# Designing a nanobody against a Bacillales ribosomal-protein-serine acetyltransferase

Target sequence: MSENAQGNGIITKCIQSLTRYLFDEMKLNRIEIQCAAGNTKSIKVPERLGFTAEGIKKDGQWLHDHYEDIVIYSLLEKDWRKMFGNL

Starting nanobody, numbered sequentially along the chain: QVQLVESGGGLVQAGGSLRLSCAASGSIFSDLNIGWYRQAPGKQRDFLAVIAPFNIIIYADSVKGRFTISRDNAKNTAYLQMNSLKVEDTAVYYCAADTATGPRLHYWGQGTQVTVSS

Computed backbone of the complex, before any changes:
């Protein structure tokens, strides 16, 4: 896994742009983001973007040589549009 | 410039599984956003899943629970594990990518056919 040399700011903008594409072009109703629970950089991204934490999948992802817990985040198109849709 | 090659498609019976691969070159692999899409004849292209840096993963609800996206940085390859396949999963599957600075998905592979028979 490559580290982003500029920290979470670039990845947050990246996920923000991807979220807009998925809602506007792919017409999704709901987006679910999954992050490793122990990766503090990654879990801050959905939090900054207004996603709601819905729960944890214990041992939810095999990572090379062990399982990690996964935090599940979600955002509905209607809630995203109220917050960011006119940008 | 990023180059993408899909593989692993084919014919499979309903209820079966396939693992698609997307080999990438031309950029630092761990900095790529890599996604999977599919398009059946006469239909619009559907989003399936994307894996971004820091292993941030997004799934479409239509495949959540059945499909799993992952990547192996040592092999410069992303994967889509497809389980419990249905006839309606028949489509050409595409991987797409962009660099960490631009999540616009500017690079597309040529696609791999997946056909699910009843």
């Amino acid at each position: 896994m490559s580290e982003n040399a500029q920290g979470n700011g670039i990845i947050t903008k990246c996920i923000q742009s991807l979220t807009r594409y998925l809602f506007d072009e792919m017409k999704l109703n709901r987006i679910e983001i999954q992050c490793a629970a122990g990766n503090t950089k990654s879990i801050k991204v959905p939090e900054r973007l207004g996603f709601t934490a819905e729960g944890i999948k214990k041992d939810g992802q095999w990572l090379h040589d062990h399982y990690e817990d996964i935090v599940i985040y979600s955002l509905l198109e209607k809630d995203w549009r109220k917050m960011f849709g006119n940008l | 410039q990023v180059q993408l090659v899909e593989s692993g498609g084919g014919l499979v019976q309903a209820g079966g599984s396939l693992r698609l691969s997307c080999a990438a070159s031309g950029s630092i692999f761990s900095d790529l956003n890599i996604g999977w899409y599919r398009q059946a004849p006469g239909k619009q292209r559907d989003f399936l899943a994307v894996i971004a840096p820091f292993n941030i993963i997004i799934y479409a609800d239509s495949v959540k629970g059945r499909f799993t996206i992952s990547r192996d940085n040592a092999k410069n390859t992303a994967y889509l594990q497809m389980n419990s396949l249905k006839v309606e999963d028949t489509a050409v599957y595409y991987c797409a990518a962009d660099t960490a600075t631009g999540p616009r998905l500017h690079y597309w592979g040529q696609g791999t056919q997946v056909t699910v028979s009843s």

All structures and binding effects described here were predicted by computer rather than measured in a lab.

## CDR2 and the target's helices and strand

The first design made the swap F54W in the nanobody's CDR2, where phenylalanine had rested against target E3, I11, K41 and S42. This was predicted to strengthen binding, and it became the best design so far. Tryptophan gave up E3 but added target G7, N8 and V45, so its broader ring probably covered more of the helical surface.

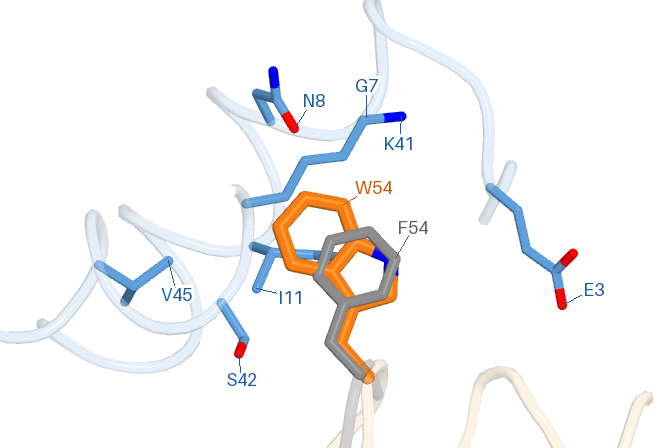
F54W near target I11, K41 and V45, with the old side chain gray, the new one orange and target residues blue. Throughout, dashed lines are the polar contacts of just the one model drawn; the text counts only contacts that most of the models share.

Next came I57K, I58R and D98N. Binder I57 had made a backbone hydrogen bond with target Q34, I58 had packed against target L22, I31 and I33, and D98 had no steady partner. The result was a far poorer predicted binder, with no reliable pose. Burying arginine's charge among hydrophobic residues is a plausible cause, though the swaps were not separated.

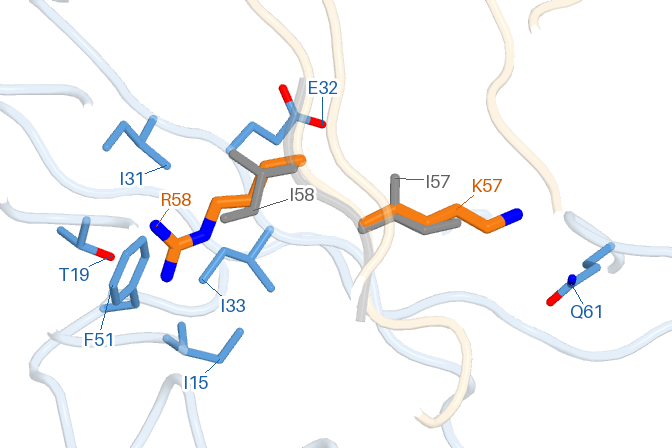
I58R and I57K, overlaid on the earlier pose, near target I31, I33 and Q61.

Another design combined I56V, I58V and Y59H. I56 had touched target I15, C35, S42 and V45, I58 filled its hydrophobic patch, and Y59 paired its backbone with target E32. Predicted binding fell sharply. V56 touched only target I33, V58 lost that residue, and H59 lost the backbone bond. The shorter side chains may have underfilled the interface and loosened the strand pairing.

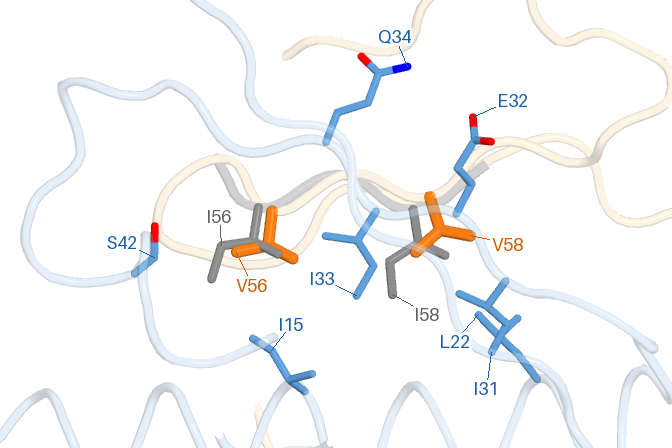
I56V and I58V among target I15, L22, I31 and I33.

## The CDR1 and CDR3 edges

D31E altered a CDR1 residue hydrogen-bonded to the backbone of target M1, while L105Y replaced a CDR3 residue with no steady contact. Predicted binding hardly moved, and neither was kept. E31 let go of the target and Y105 reached target L18 and Y21, perhaps an even trade.

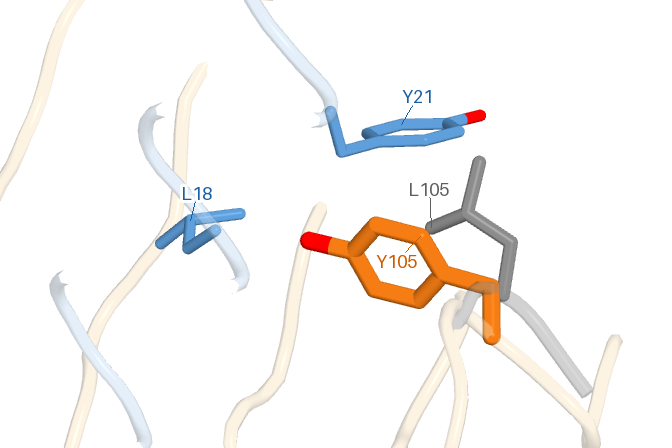
L105Y beside target L18 and Y21.

R104Y replaced an arginine lying against target S17. The swap was computed to be neutral and was set aside. Tyrosine found no lasting partner, suggesting that the old contact mattered little.

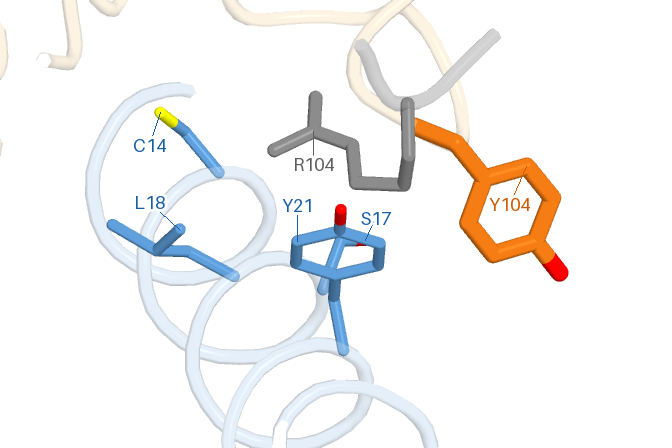
R104Y near target S17 and Y21.

## Around nanobody positions 52 to 59

D31I, I56S and D98G changed the contact with target M1, the isoleucine against target I15 and V45, and an aspartate without a steady partner. This design was predicted to bind much more weakly and had no dependable pose. A small, polar serine would suit the hydrophobic site poorly, although glycine could also have loosened CDR3.

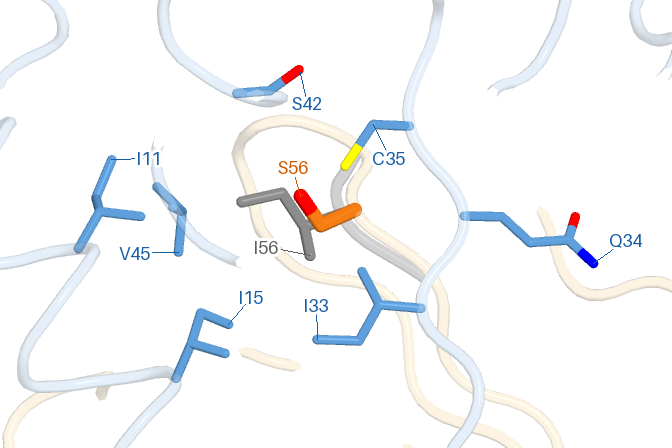
I56S, overlaid on the earlier pose, near target I15, C35 and V45.

The following design carried N55T, I56L and Y59V. N55 had only grazed target Q34, I56 sat between the helices and strand, and Y59 bonded to target E32. The combination was computed to be unfavorable. T55 gained a hydrogen bond to target N39, but L56 lost target C35, S42 and V45, and V59 lost the backbone bond. Leucine's different branching may have shifted the loop.

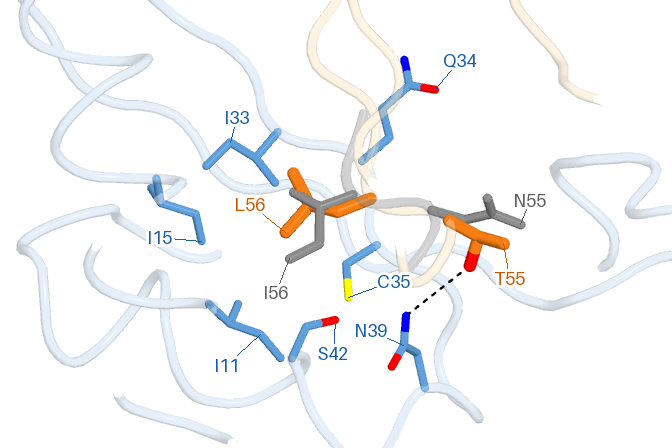
I56L and N55T near target I15, I33 and N39.

I57Y and L105P changed the residue backbone-bonded to target Q34 and a CDR3 leucine lacking steady contacts. The pair was predicted to strengthen binding and became the best design so far. Y57 kept the backbone bond, packed against target Q34 and Q61, and hydrogen-bonded to Q61. Meanwhile P105 met target Y21, and binder R104 formed a salt bridge with target E25. Either swap could have helped.

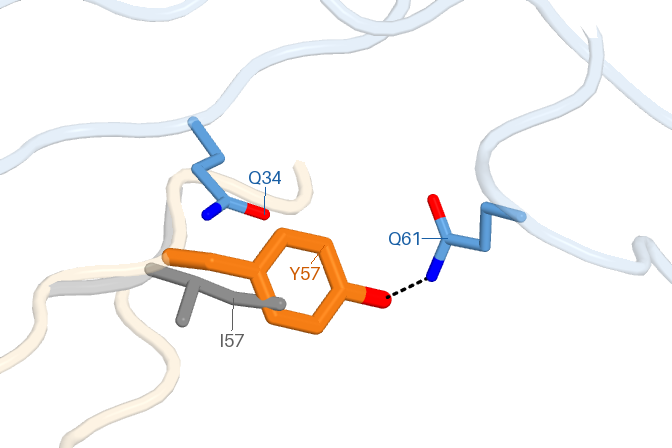
I57Y beside target Q34 and Q61.

A52L enlarged an alanine that just brushed target I15. Predicted binding stayed level, so alanine remained. Leucine reached target C14, but binder P53 and W54 lost some contacts, possibly cancelling the gain.

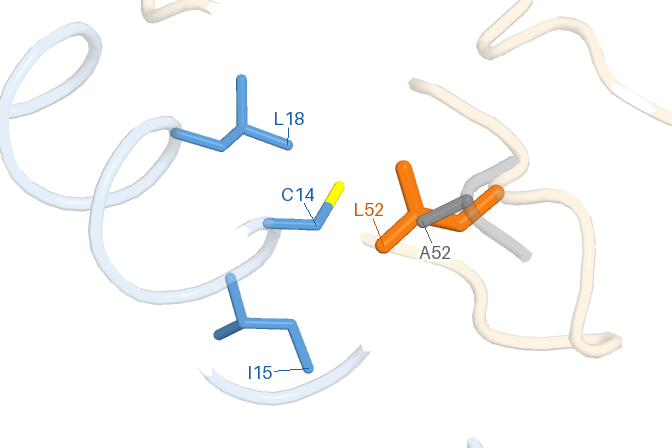
A52L near target C14, I15 and L18.

V50T, W54F and Y59N came together. V50 had skimmed target L18, W54 covered the helices around target I11, and Y59 paired with target E32. The set was computed to be neutral and was not kept. T50 packed against L18, F54 covered less surface, and N59 retained the backbone bond. Apparently that pairing did not require tyrosine.

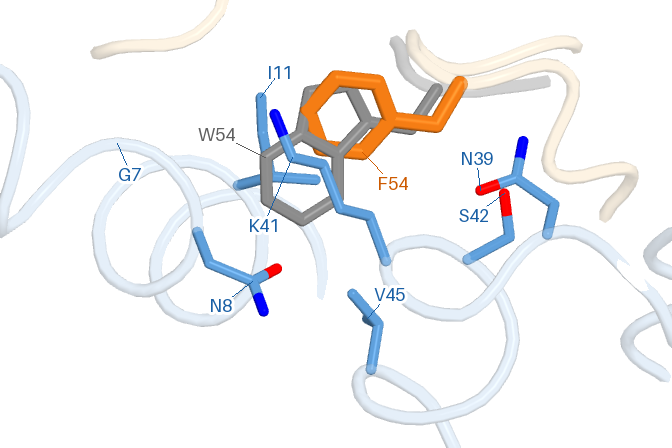
W54F near target I11, K41 and S42.

## The strand pairing and CDR3

Y59R and P103Y replaced the tyrosine resting on target Q34 and a proline lightly touching target S17 and Y21. This was an equally good predicted binder and was not pursued. R59 kept the backbone bond and added a salt bridge to target E32, perhaps offset by repulsion from target K57. Y103 leaned on S17.

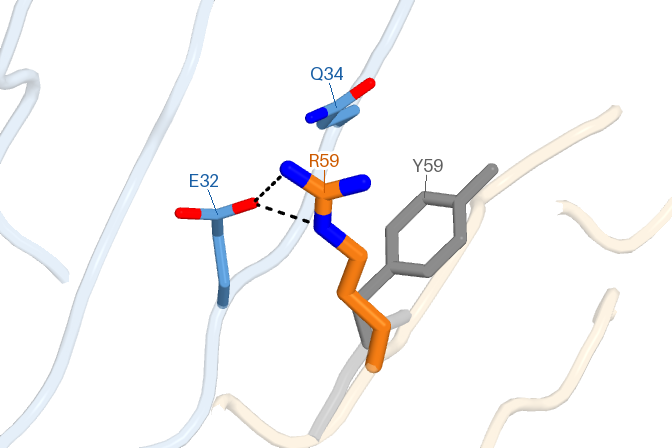
Y59R beside target E32 and Q34.

H106E changed a CDR3 residue with no regular contact. Predicted binding was unaffected, and histidine stayed. Glutamate found no partner either, as might be expected away from the interface.

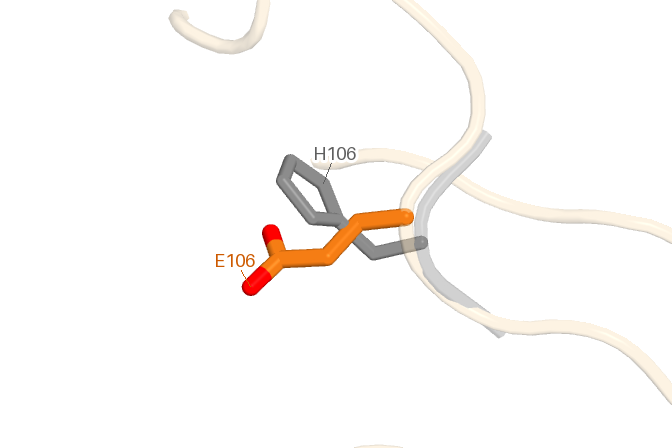
H106E, with no target residue close enough to draw.

A100Y replaced an alanine packed against target C14. It made no real difference to predicted binding and was dropped. Tyrosine touched target I10 instead, seemingly exchanging one contact for another.

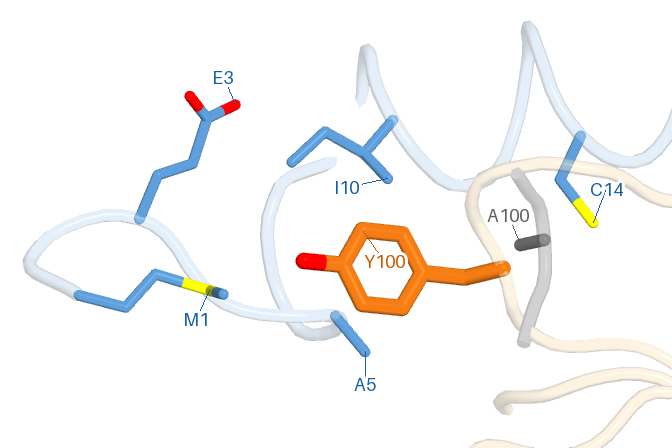
A100Y near target I10 and C14.

## The hydrophobic patch and its neighbors

The next design combined L32Y, I58F and T101L. I58 by now touched target I15, L18 and I33, while L32 and T101 had no steady contacts. It was predicted to bind more tightly and became the best design so far. F58 also reached target L22 and I31, whereas Y32 found no partner and L101 only grazed target C14. Fuller packing by phenylalanine is the likeliest explanation, though it was not tested alone.

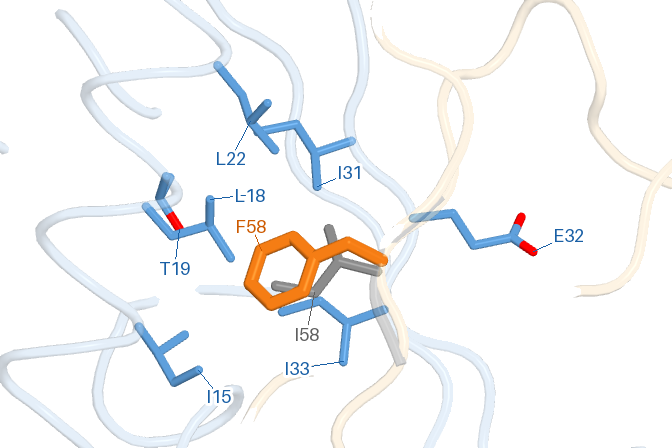
I58F among target I15, L18, L22, I31 and I33.

Y57R, Y59W and L101Y altered the tyrosines along target E32, Q34 and Q61, plus the leucine near target C14. They were predicted to weaken binding greatly. R57 lost tyrosine's packing but still hydrogen-bonded to Q61, both backbone bonds survived, and Y101 touched target I10. These modest changes do not explain so large a drop.

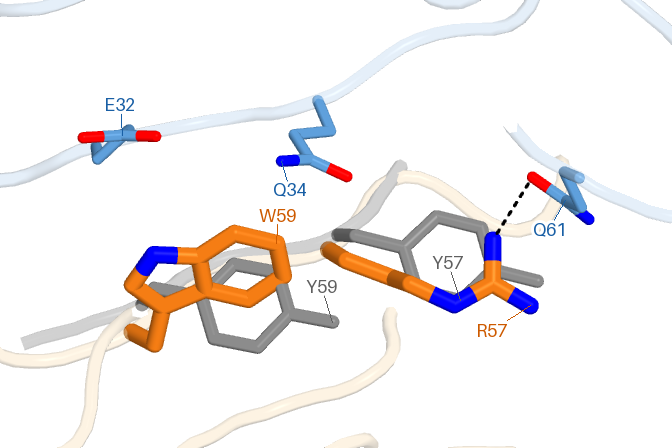
Y57R and Y59W beside target E32, Q34 and Q61.

W54G and F58M removed the rings covering target I11 and V45 and filling the patch around target L18. Predicted binding was about the same, and the rings were retained. M58 kept the patch contacts except target L22, and G54 made backbone hydrogen bonds to target N39 and S42. Those bonds may have compensated for lost packing, so tryptophan's earlier benefit seems to depend on context.

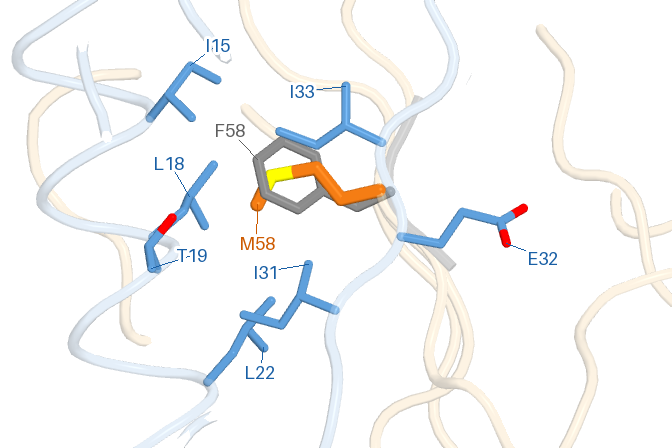
F58M among target I15, L18, I31 and I33.

Y57I and H106D changed the tyrosine against target Q34 and Q61 and the histidine with no steady partner. The result was a poorer predicted binder. I57 kept only the backbone bond, and D106 made no lasting contact. Since H106E had been neutral, losing tyrosine's side-chain contacts was probably responsible.

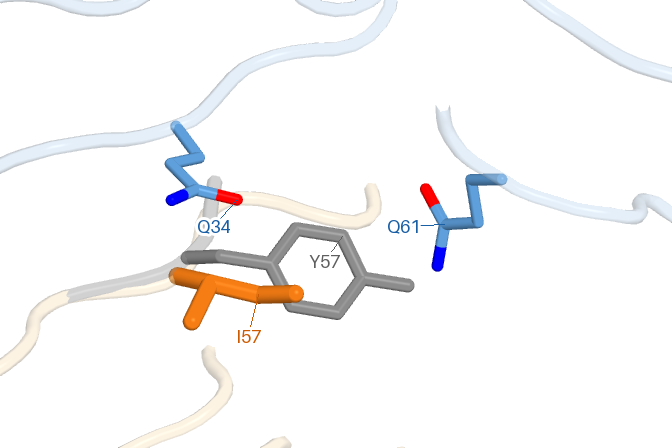
Y57I beside target Q34 and Q61.

## What this target wants from a binder

The best design overall carried L32Y, F54W, I57Y, I58F, T101L and L105P. It had a confidently modelled interface and was a far better predicted binder than the starting nanobody.

Final sequence: QVQLVESGGGLVQAGGSLRLSCAASGSIFSDYNIGWYRQAPGKQRDFLAVIAPWNIYFYADSVKGRFTISRDNAKNTAYLQMNSLKVEDTAVYYCAADTALGPRPHYWGQGTQVTVSS

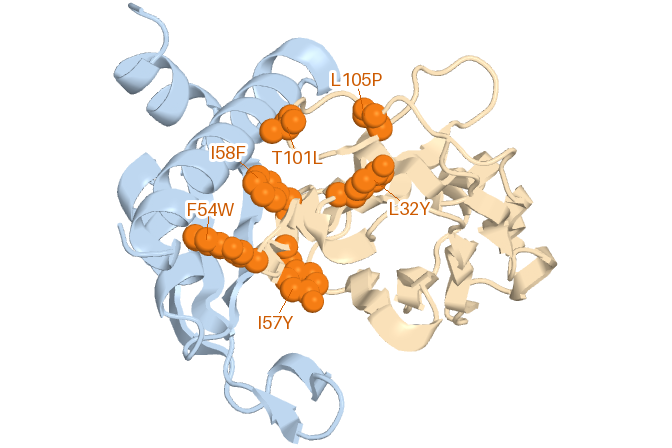
The final complex, with the target pale blue, the binder pale orange and changed side chains as orange spheres.

The predictions favor an interface centered on CDR2, with the backbones of binder positions 57 and 59 paired to target Q34 and E32. Tyrosine suits position 57, where it also reaches target Q61, while 59 tolerated asparagine and arginine.

Position 58 favors a sizeable hydrophobic side chain, such as phenylalanine or methionine, against target I15, L18, I31 and I33. Isoleucine appears best at 56, since every design replacing it lost predicted affinity, though always alongside other swaps. Tryptophan suits 54 but is not indispensable.

Around this core, binder Y37 and F47 cover target M26, and binder D61 and R104 form salt bridges with target R30 and E25. Single swaps in CDR3 changed little. The predictions argue against shrinking positions 56 and 58, putting polar or charged groups there, or disturbing the backbone pairing.